How does a binder grip a surface where small greasy patches are mixed in with charges and exposed backbone? That is the problem at this site on WcaF, a putative bacterial acetyltransferase of colanic acid biosynthesis. Its strands and loops set valine, isoleucine, proline and glycine beside arginine and aspartate, so a partner must cover the nonpolar parts while keeping the polar ones satisfied.

The target: MNTVTLGKYNNEWYKPGRSRLLQVLWHFIGSPLVCSYWLPFSSAKVKLLRLFGARIGKNVTTKPGVLVKYPWHLVVGDDCWLGERCWVDNLTTVRLGNNVCISQGAYLCTGNHDWNDPCFGLMVSPIQLNDGSWVGANSLLGPGTVLGQCAVISAGSVITGIIPDYEIYAGNPAQFVKKRVIRSSEIVVAGAQEAT

The starting binder, a 121-residue nanobody: QVQLVESGGGLVQAGGSLRLSCAASGFTFTIFMMGWYRQAPGKQRELVAAIFAEGPTQYADFVKGRFTISRGNAKNTVYLQMNSLSVEDTAVYYCATNGFDDEDYSYRQYWGQGTQVTVSS

The two are predicted to dock like this:
Amino acid sequence: MNTVTLGKYNNEWYKPGRSRLLQVLWHFIGSPLVCSYWLPFSSAKVKLLRLFGARIGKNVTTKPGVLVKYPWHLVVGDDCWLGERCWVDNLTTVRLGNNVCISQGAYLCTGNHDWNDPCFGLMVSPIQLNDGSWVGANSLLGPGTVLGQCAVISAGSVITGIIPDYEIYAGNPAQFVKKRVIRSSEIVVAGAQEAT
Amino acid sequence: QVQLVESGGGLVQAGGSLRLSCAASGFTFTIFMMGWYRQAPGKQRELVAAIFAEGPTQYADFVKGRFTISRGNAKNTVYLQMNSLSVEDTAVYYCATNGFDDEDYSYRQYWGQGTQVTVSS
């Protein structure tokens, strides 16, 4: 039976995607400011993320305690919510579409190790959260996870893989619960009409 | 204008193989995640396979190692090699994008018209 030799781990192939200076500035200055509970202003934190290379759309809320490993690997659409203490552990790209909610304490993990590699080799894979998807509180999303349009991962769930459009999953490992049905938001202006 | 044109569908016997292609134009292909979706009659569209701009791939559980997604960035083309096909794989297969327009940071999803795959027993 072969064994594992952690001392032979080598990640020289992995490139964070920016200079060491920028990585140091992010680690010691940028990340603490974005994570800070003393700085309540989402707009300032979003601008700071953009300064360090994140691509972030309009009207994005970032709550205190948010950790982003590498902002230059973060892409966020419009009208998204980054919940309190969520952890974007993005060794490679994490993409959020529009109207995506990441609830408090969620962990988006893009890194893993090959189970069969005696040298414990690093593997990375992106995470994609399509429009309207919702990551429940304290959920863990593994590398390569894709949430379909308006898909939901219920609180406390663990998933690696594809969640179909408009489906709700829960558990560890997460399993299908039900279809997500979103009520009409249509508003009657001149006369009473019921939204369907 | 954005165009995604699927090809390679057709009729095949169970156990057979098909290779689907999707030619893309009108956008910066290299920054978009590309995916293959399918829709069987009376069923909802479902993601079959995705390939990230960065290279890694992800497959739906039902694929079970039978399909391989790949991309040729020089030709702006994404492929789906489908092996060991069964009757349950009969559907219209769509090519789609998921990504951001660099100019306005808007999330964009573009769809092809689909190609029919029919697996007979």

All structures and outcomes here are computed predictions, untested by experiment. Residues are numbered sequentially along each chain, not by an antibody scheme. Each trial edits the best design so far, called the template, within its binding loops, CDR1 to CDR3.

## Trial 1: Positions 33 and 56

Met33→Tyr + Pro56→Val in the binder: a large predicted impairment. In the template, Met33 of CDR1 rests against target Gln128, and Pro56 of CDR2 lies on target Ser125 and Pro126. The variant has no reliable bound structure. Crowding by tyrosine or the loss of proline's stiffness could be responsible, and neither edit is kept.

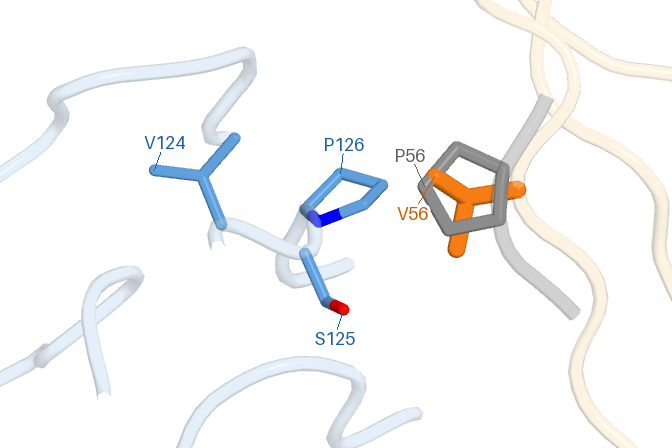
Binder Pro56→Val beside target Val124, Ser125 and Pro126, with the old side chain gray, the new one orange and the target's residues blue. Only one of the repeated predictions is pictured each time, with dashes for its possible hydrogen bonds; the text goes by what most predictions agree on, which may be fewer bonds.

## Trial 2: Two leucines

With Ile31→Leu + Phe100→Leu in place, the binder is predicted to hold the target far more loosely. Ile31 only grazes target Arg95, whereas Phe100 in CDR3 covers target Val75, Val76, Gly77, Leu96 and Gly97. A flat ring suits the backbone that glycines leave exposed, so its loss seems the likelier cause, though the variant cannot be placed with confidence.

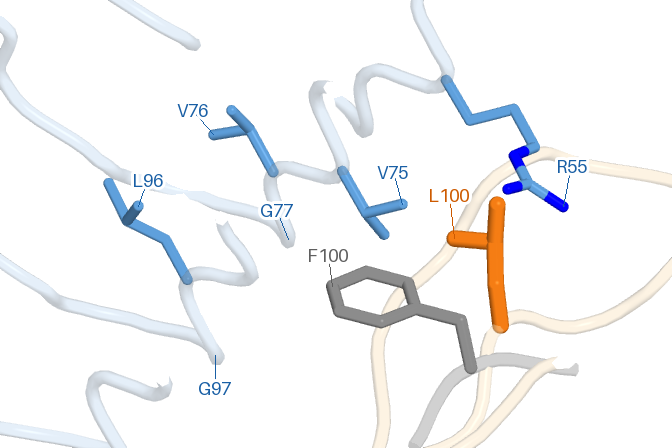
Binder Phe100→Leu with target Val75, Val76, Gly77, Leu96 and Gly97.

## Trial 3: Resizing two aromatics

The Phe52→Trp + Tyr105→Ser mutant is expected to bind far less avidly than the template. Phe52 in CDR2 sits on target Pro126, Gly144 and Val146, and Tyr105 in CDR3 leans on target Arg55, Ile56 and Gly57. Tryptophan may be too bulky, or serine too small, but no dependable pose emerges to tell us.

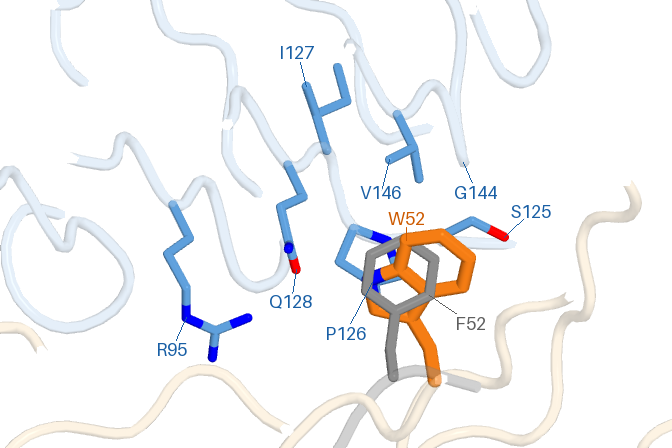
Binder Phe52→Trp among target residues including Pro126, Gly144 and Val146.

## Trial 4: Four polar side chains

Phe52→Asn + Asn98→Thr + Tyr105→Lys + Ser106→Asn: a steep drop in predicted binding. The edits remove two contacting rings and the binder asparagine that hydrogen-bonds to target Asn130, while Ser106 merely brushes target Asp78. Lost packing is a plausible explanation, although the variant's placement is uncertain.

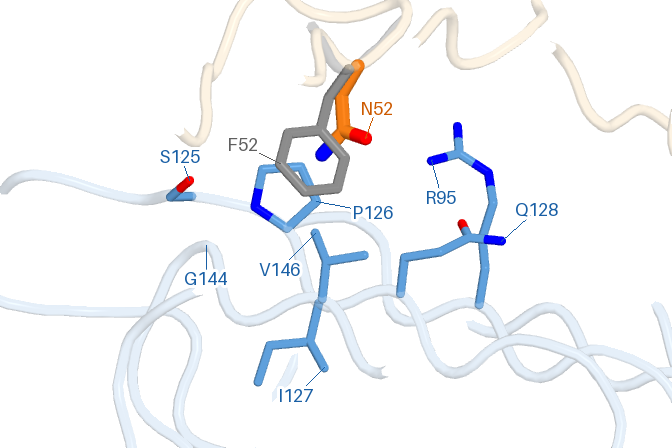
Binder Phe52→Asn, overlaid on the template's pose, near target Pro126, Gln128, Gly144 and Val146.

## Trial 5: Edits in all three loops

Once it carries Met33→Trp + Pro56→Ala + Phe100→Gln + Tyr105→Asp, the binder is predicted to attach much more weakly. All four original side chains lie against the target, and the two CDR3 rings give way to groups that are costly to pull out of water. No convincing complex forms in the prediction, and the blame cannot be divided.

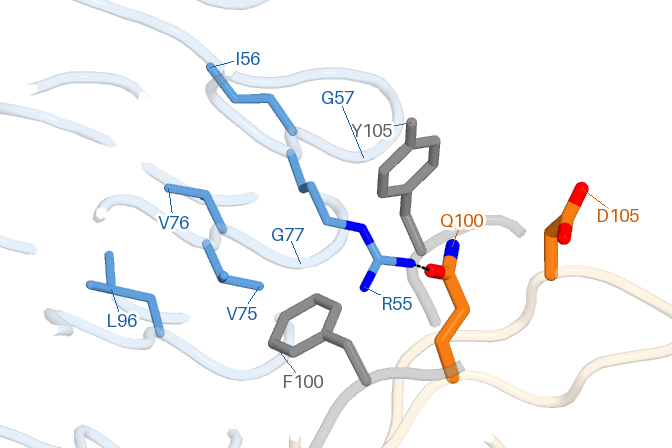
Binder Phe100→Gln + Tyr105→Asp with target Arg55, Ile56, Gly57 and Val75.

## Trial 6: Trimming CDR3

The Asn98→Ser + Asp102→Gly + Tyr105→Ile + Tyr107→Phe mutant should, by prediction, bind less avidly than the template. Binder Ser98 hydrogen-bonds to target Gln128 instead of Asn130. Gly102 gives up the salt bridge to target Arg55, and Ile105 also loses that arginine while still touching target Ile56 and Gly57.

Phe107 keeps tyrosine's packing against target Gly97, Asn130 and Asp131, but not its hydrogen bond to Asn130. These losses may add up, and the starting design remains the template.

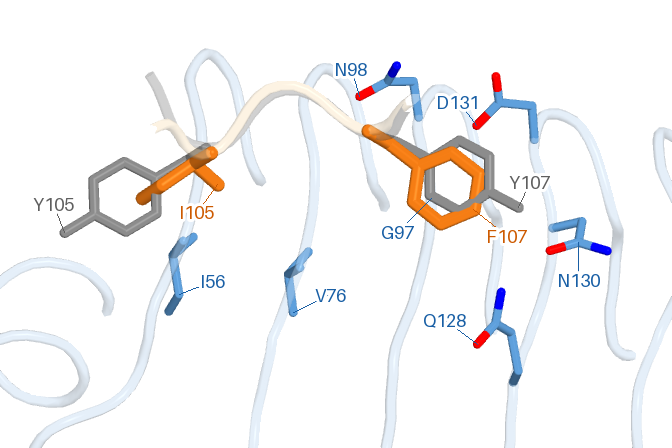
Binder Tyr107→Phe + Tyr105→Ile with target Ile56, Gly97, Asn130 and Asp131.

## Trial 7: Charges and hydroxyls

Phe32→Leu + Gln58→Arg + Phe100→Tyr + Asp101→Ser: a severe predicted impairment. Binder Phe32 and Asp101 have no lasting target contacts, but Gln58 hydrogen-bonds to the backbone of target Gly144 and lies against Gly161 and Ile162. A longer, charged arginine may not fit there, or the new hydroxyl at binder position 100 may lack a partner. Without a trustworthy pose, both are guesses.

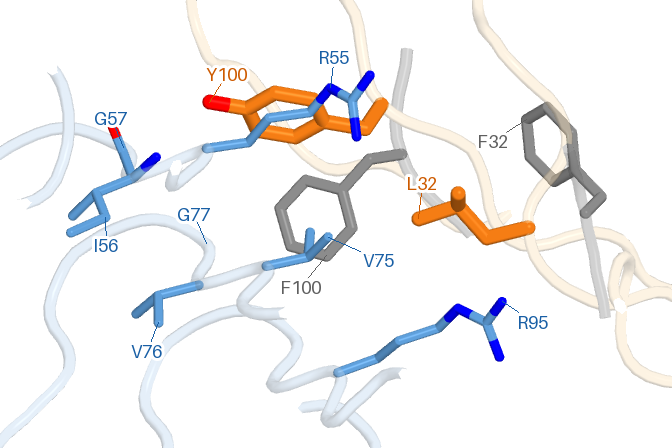
Binder Phe100→Tyr + Phe32→Leu with target Arg55, Ile56, Val75 and Arg95.

## Trial 8: Positions 32 and 56

With Phe32→Leu + Pro56→Asn installed, the binder is predicted to grip far more tightly. Where phenylalanine makes no stable contact, Leu32 nestles against target Val75 and Arg95, and its backbone hydrogen-bonds to that arginine. Asn56 preserves the contact with target Ser125 and Pro126 and adds a hydrogen bond to the backbone of Val124.

Elsewhere, binder Gln44 gains a hydrogen bond to the backbone of target Asp165, and the backbone of binder Asp104 gains one to target Lys58. Binder Tyr107 loses its bond to target Asn130, and binder Phe100 now lies on target Arg55, Ile56 and Val75. Either edit could drive the gain, and both enter the template.

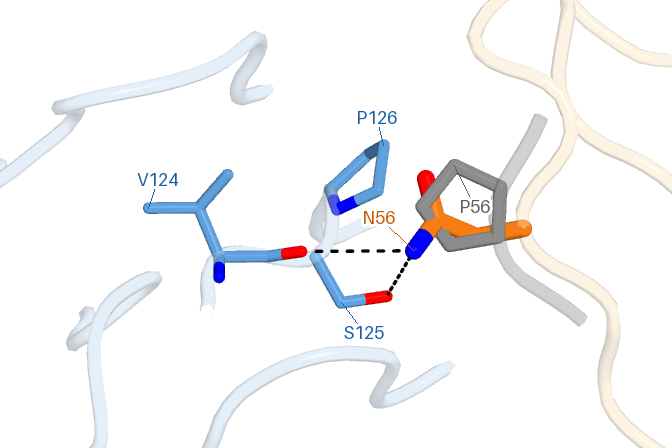
Binder Pro56→Asn beside target Val124, Ser125 and Pro126.

## Trial 9: Positive charges for rings

The Leu32→Thr + Phe52→Arg + Phe100→Lys + Tyr107→Phe mutant is expected to bind much less avidly than the new template. It has no credible bound arrangement. Threonine offers target Val75 less nonpolar surface, arginine replaces the ring on target Pro126 and Val146, and lysine replaces the ring beside target Arg55. Lost packing and charge repulsion may both contribute.

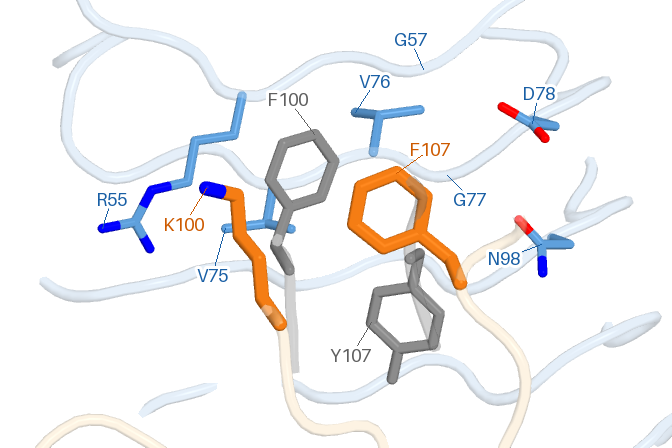
Binder Tyr107→Phe + Phe100→Lys, overlaid on the template's pose, with target Arg55, Val75 and Asn98.

## Trial 10: Flexible side chains

Asn56→Met + Phe100→Leu + Tyr105→Glu + Tyr107→Gln: a large loss of predicted affinity. The binder shifts, leaving Met56 just skimming target Val124 and Ser125, while binder Leu100 and Glu105 find no regular partners. Gln107 makes hydrogen bonds along target Leu129 to Asp131, but binder Leu32 loses its contact with target Val75 and its bond to Arg95. The new polar contacts apparently cannot replace what is lost.

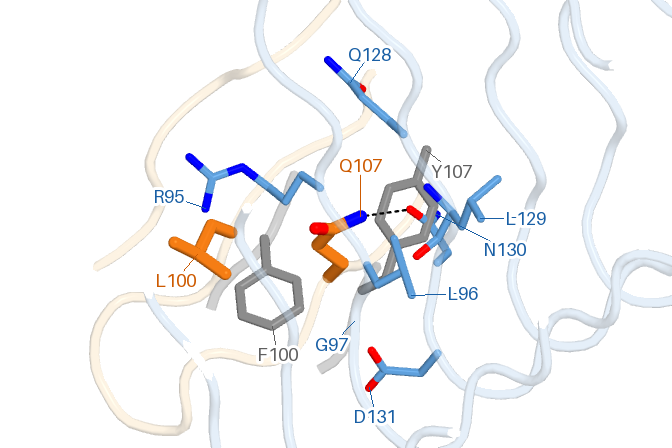
Binder Tyr107→Gln + Phe100→Leu, with the template overlaid on the variant's pose, near target Arg95, Gly97, Leu129 and Asn130.

## Trial 11: A ring in, two rings out

Once Leu32→Phe + Phe52→Ser + Gln58→Asn + Tyr105→Ser are made, modelled binding is far looser. Serine probably cannot cover target Pro126 and Val146 as phenylalanine does, and asparagine may be too short to reach the backbone of target Gly144. The leucine on target Val75 goes too, while binder Tyr105 is already marginal. No reliable structure separates these effects.

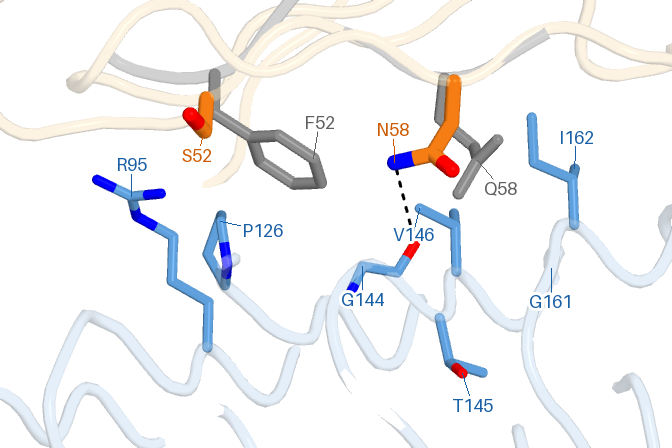
Binder Gln58→Asn + Phe52→Ser with target Pro126, Gly144, Val146 and Ile162.

## Trial 12: Two arginines

The Tyr59→Arg + Phe100→Arg mutant is predicted to bind less avidly than the template. Neither arginine settles on the target, so a glancing contact with target Ile162 disappears along with the ring's packing on Arg55, Ile56 and Val75. Binder Asp102 loses its salt bridge, and binder Gln44 its hydrogen bonds to target Asp165 and Lys179. The missing ring is the stronger suspect, since it makes more contact than Tyr59.

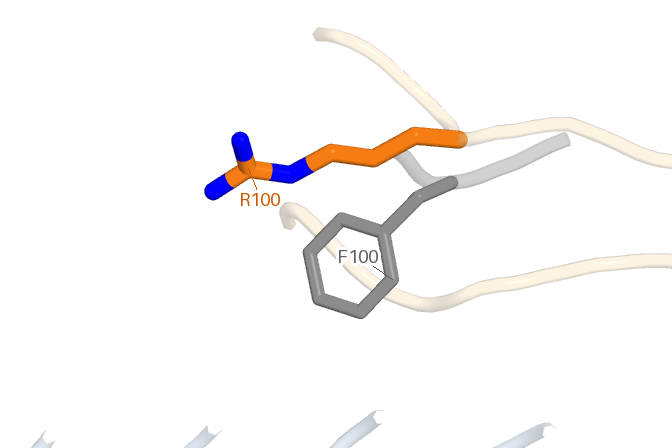
Binder Phe100→Arg, with the template overlaid on the variant's pose and no target residue near enough to draw.

## Trial 13: Two CDR2 amides

Asn56→Ser + Gln58→Arg: a major predicted impairment. Both amides hydrogen-bond to target backbone, at Val124 and Gly144 respectively. Such bonds demand the proper reach and angle, which a shorter serine or longer arginine may miss, though the variant's pose is too uncertain to show it.

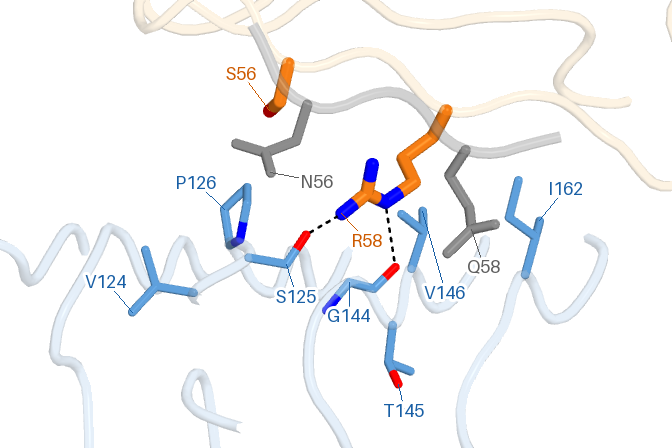
Binder Gln58→Arg + Asn56→Ser with target Val124, Pro126, Gly144 and Ile162.

## Trial 14: Proline and three CDR3 edits

With Asn56→Pro + Glu103→Thr + Tyr107→Phe + Gln109→Tyr, the binder is predicted to hold on more tightly. Unlike the unengaged glutamine, Tyr109 lies against target Asn130 and Asp131 and hydrogen-bonds to both. Phe107 gives up a hydrogen bond to target Gln128 but extends its packing from Gly97 to Val75, Arg95 and Leu96. Pro56 still rests on target Ser125 and Pro126, without the bond to Val124, and binder position 103 makes no consistent contact before or after.

The two rings plausibly explain the gain, though no edit is isolated. All four edits pass into the template.

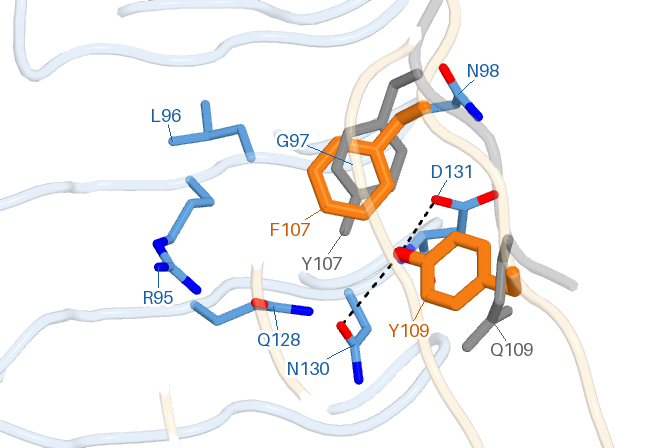
Binder Tyr107→Phe + Gln109→Tyr with target Arg95, Leu96, Gly97, Asn130 and Asp131.

## Trial 15: Positions 98 and 100

The Asn98→His + Phe100→Gln mutant is expected to bind far less avidly than this template. Binder His98 hydrogen-bonds to target Arg95 rather than Gln128, and binder Gln100 bonds to the backbone of target Ile56 but leaves Val75. The nanobody moves, and its Leu32 loses both target Val75 and Arg95. The new bonds seem a poor trade for that packing.

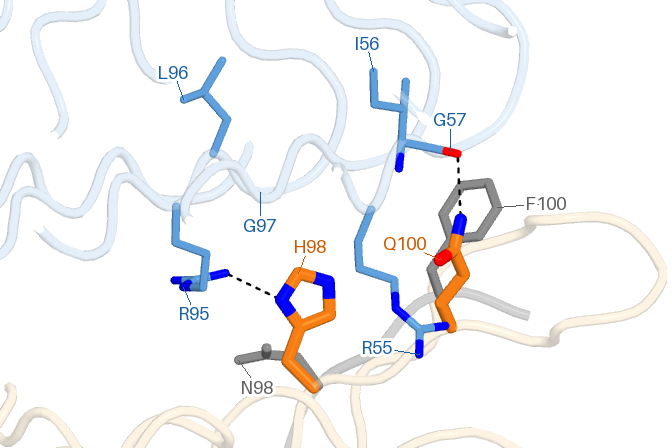
Binder Phe100→Gln + Asn98→His, with the template overlaid on the variant's pose, near target Arg55, Ile56 and Arg95.

## Trial 16: Positions 52 and 56

Phe52→Gln + Pro56→Met: a sharp fall in predicted binding. Both original rings touch target Pro126, and flexible chains may fail to reproduce that fit. The variant finds no well-defined position on the target, and the template stands.

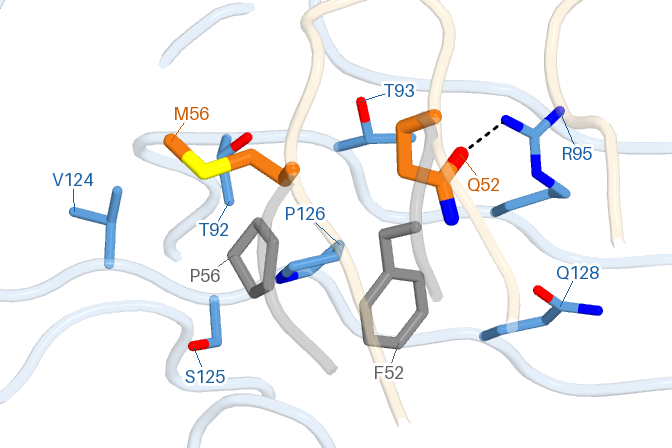
Binder Phe52→Gln + Pro56→Met with target Val124, Ser125, Pro126 and Gln128.

## What this target wants

The best design comes from trial 14 and is predicted to bind far better than the start. It carries Phe32→Leu + Glu103→Thr + Tyr107→Phe + Gln109→Tyr, with position 56 back at proline.

Its sequence: QVQLVESGGGLVQAGGSLRLSCAASGFTFTILMMGWYRQAPGKQRELVAAIFAEGPTQYADFVKGRFTISRGNAKNTVYLQMNSLSVEDTAVYYCATNGFDDTDYSFRYYWGQGTQVTVSS

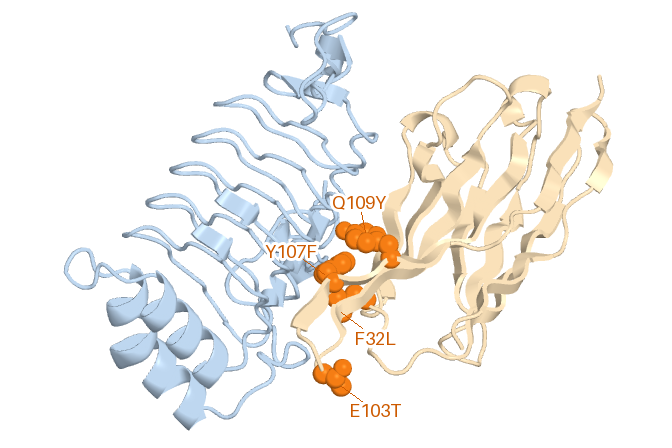
The final complex, with the target pale blue, the binder pale orange and side chains that differ from the start as orange spheres.

The predictions favor nonpolar cover in two areas. Binder Leu32, Phe100 and Phe107 gather around target Val75, while binder Met33, Leu47, Phe52 and Pro56 spread over the region of target Pro126 and Val146. Asparagine also appears acceptable at binder position 56.

Around these, they favor matched polar partners. Binder Glu54 and Asp102 pair with target Arg95 and Arg55, and binder Tyr109 with target Asn130 and Asp131. The amides of binder Gln44, Gln58 and Asn98 reach target Lys179, the Gly144 backbone and Gln128, respectively.

They disfavor replacing binder Phe52, Phe100 or Gln58. Every variant that does so fares worse, even with similar side chains, though always alongside other edits. The modelled pattern is to keep those residues, avoid trading rings for charged or flexible groups, and seek extra contacts from loop positions that are not yet engaged.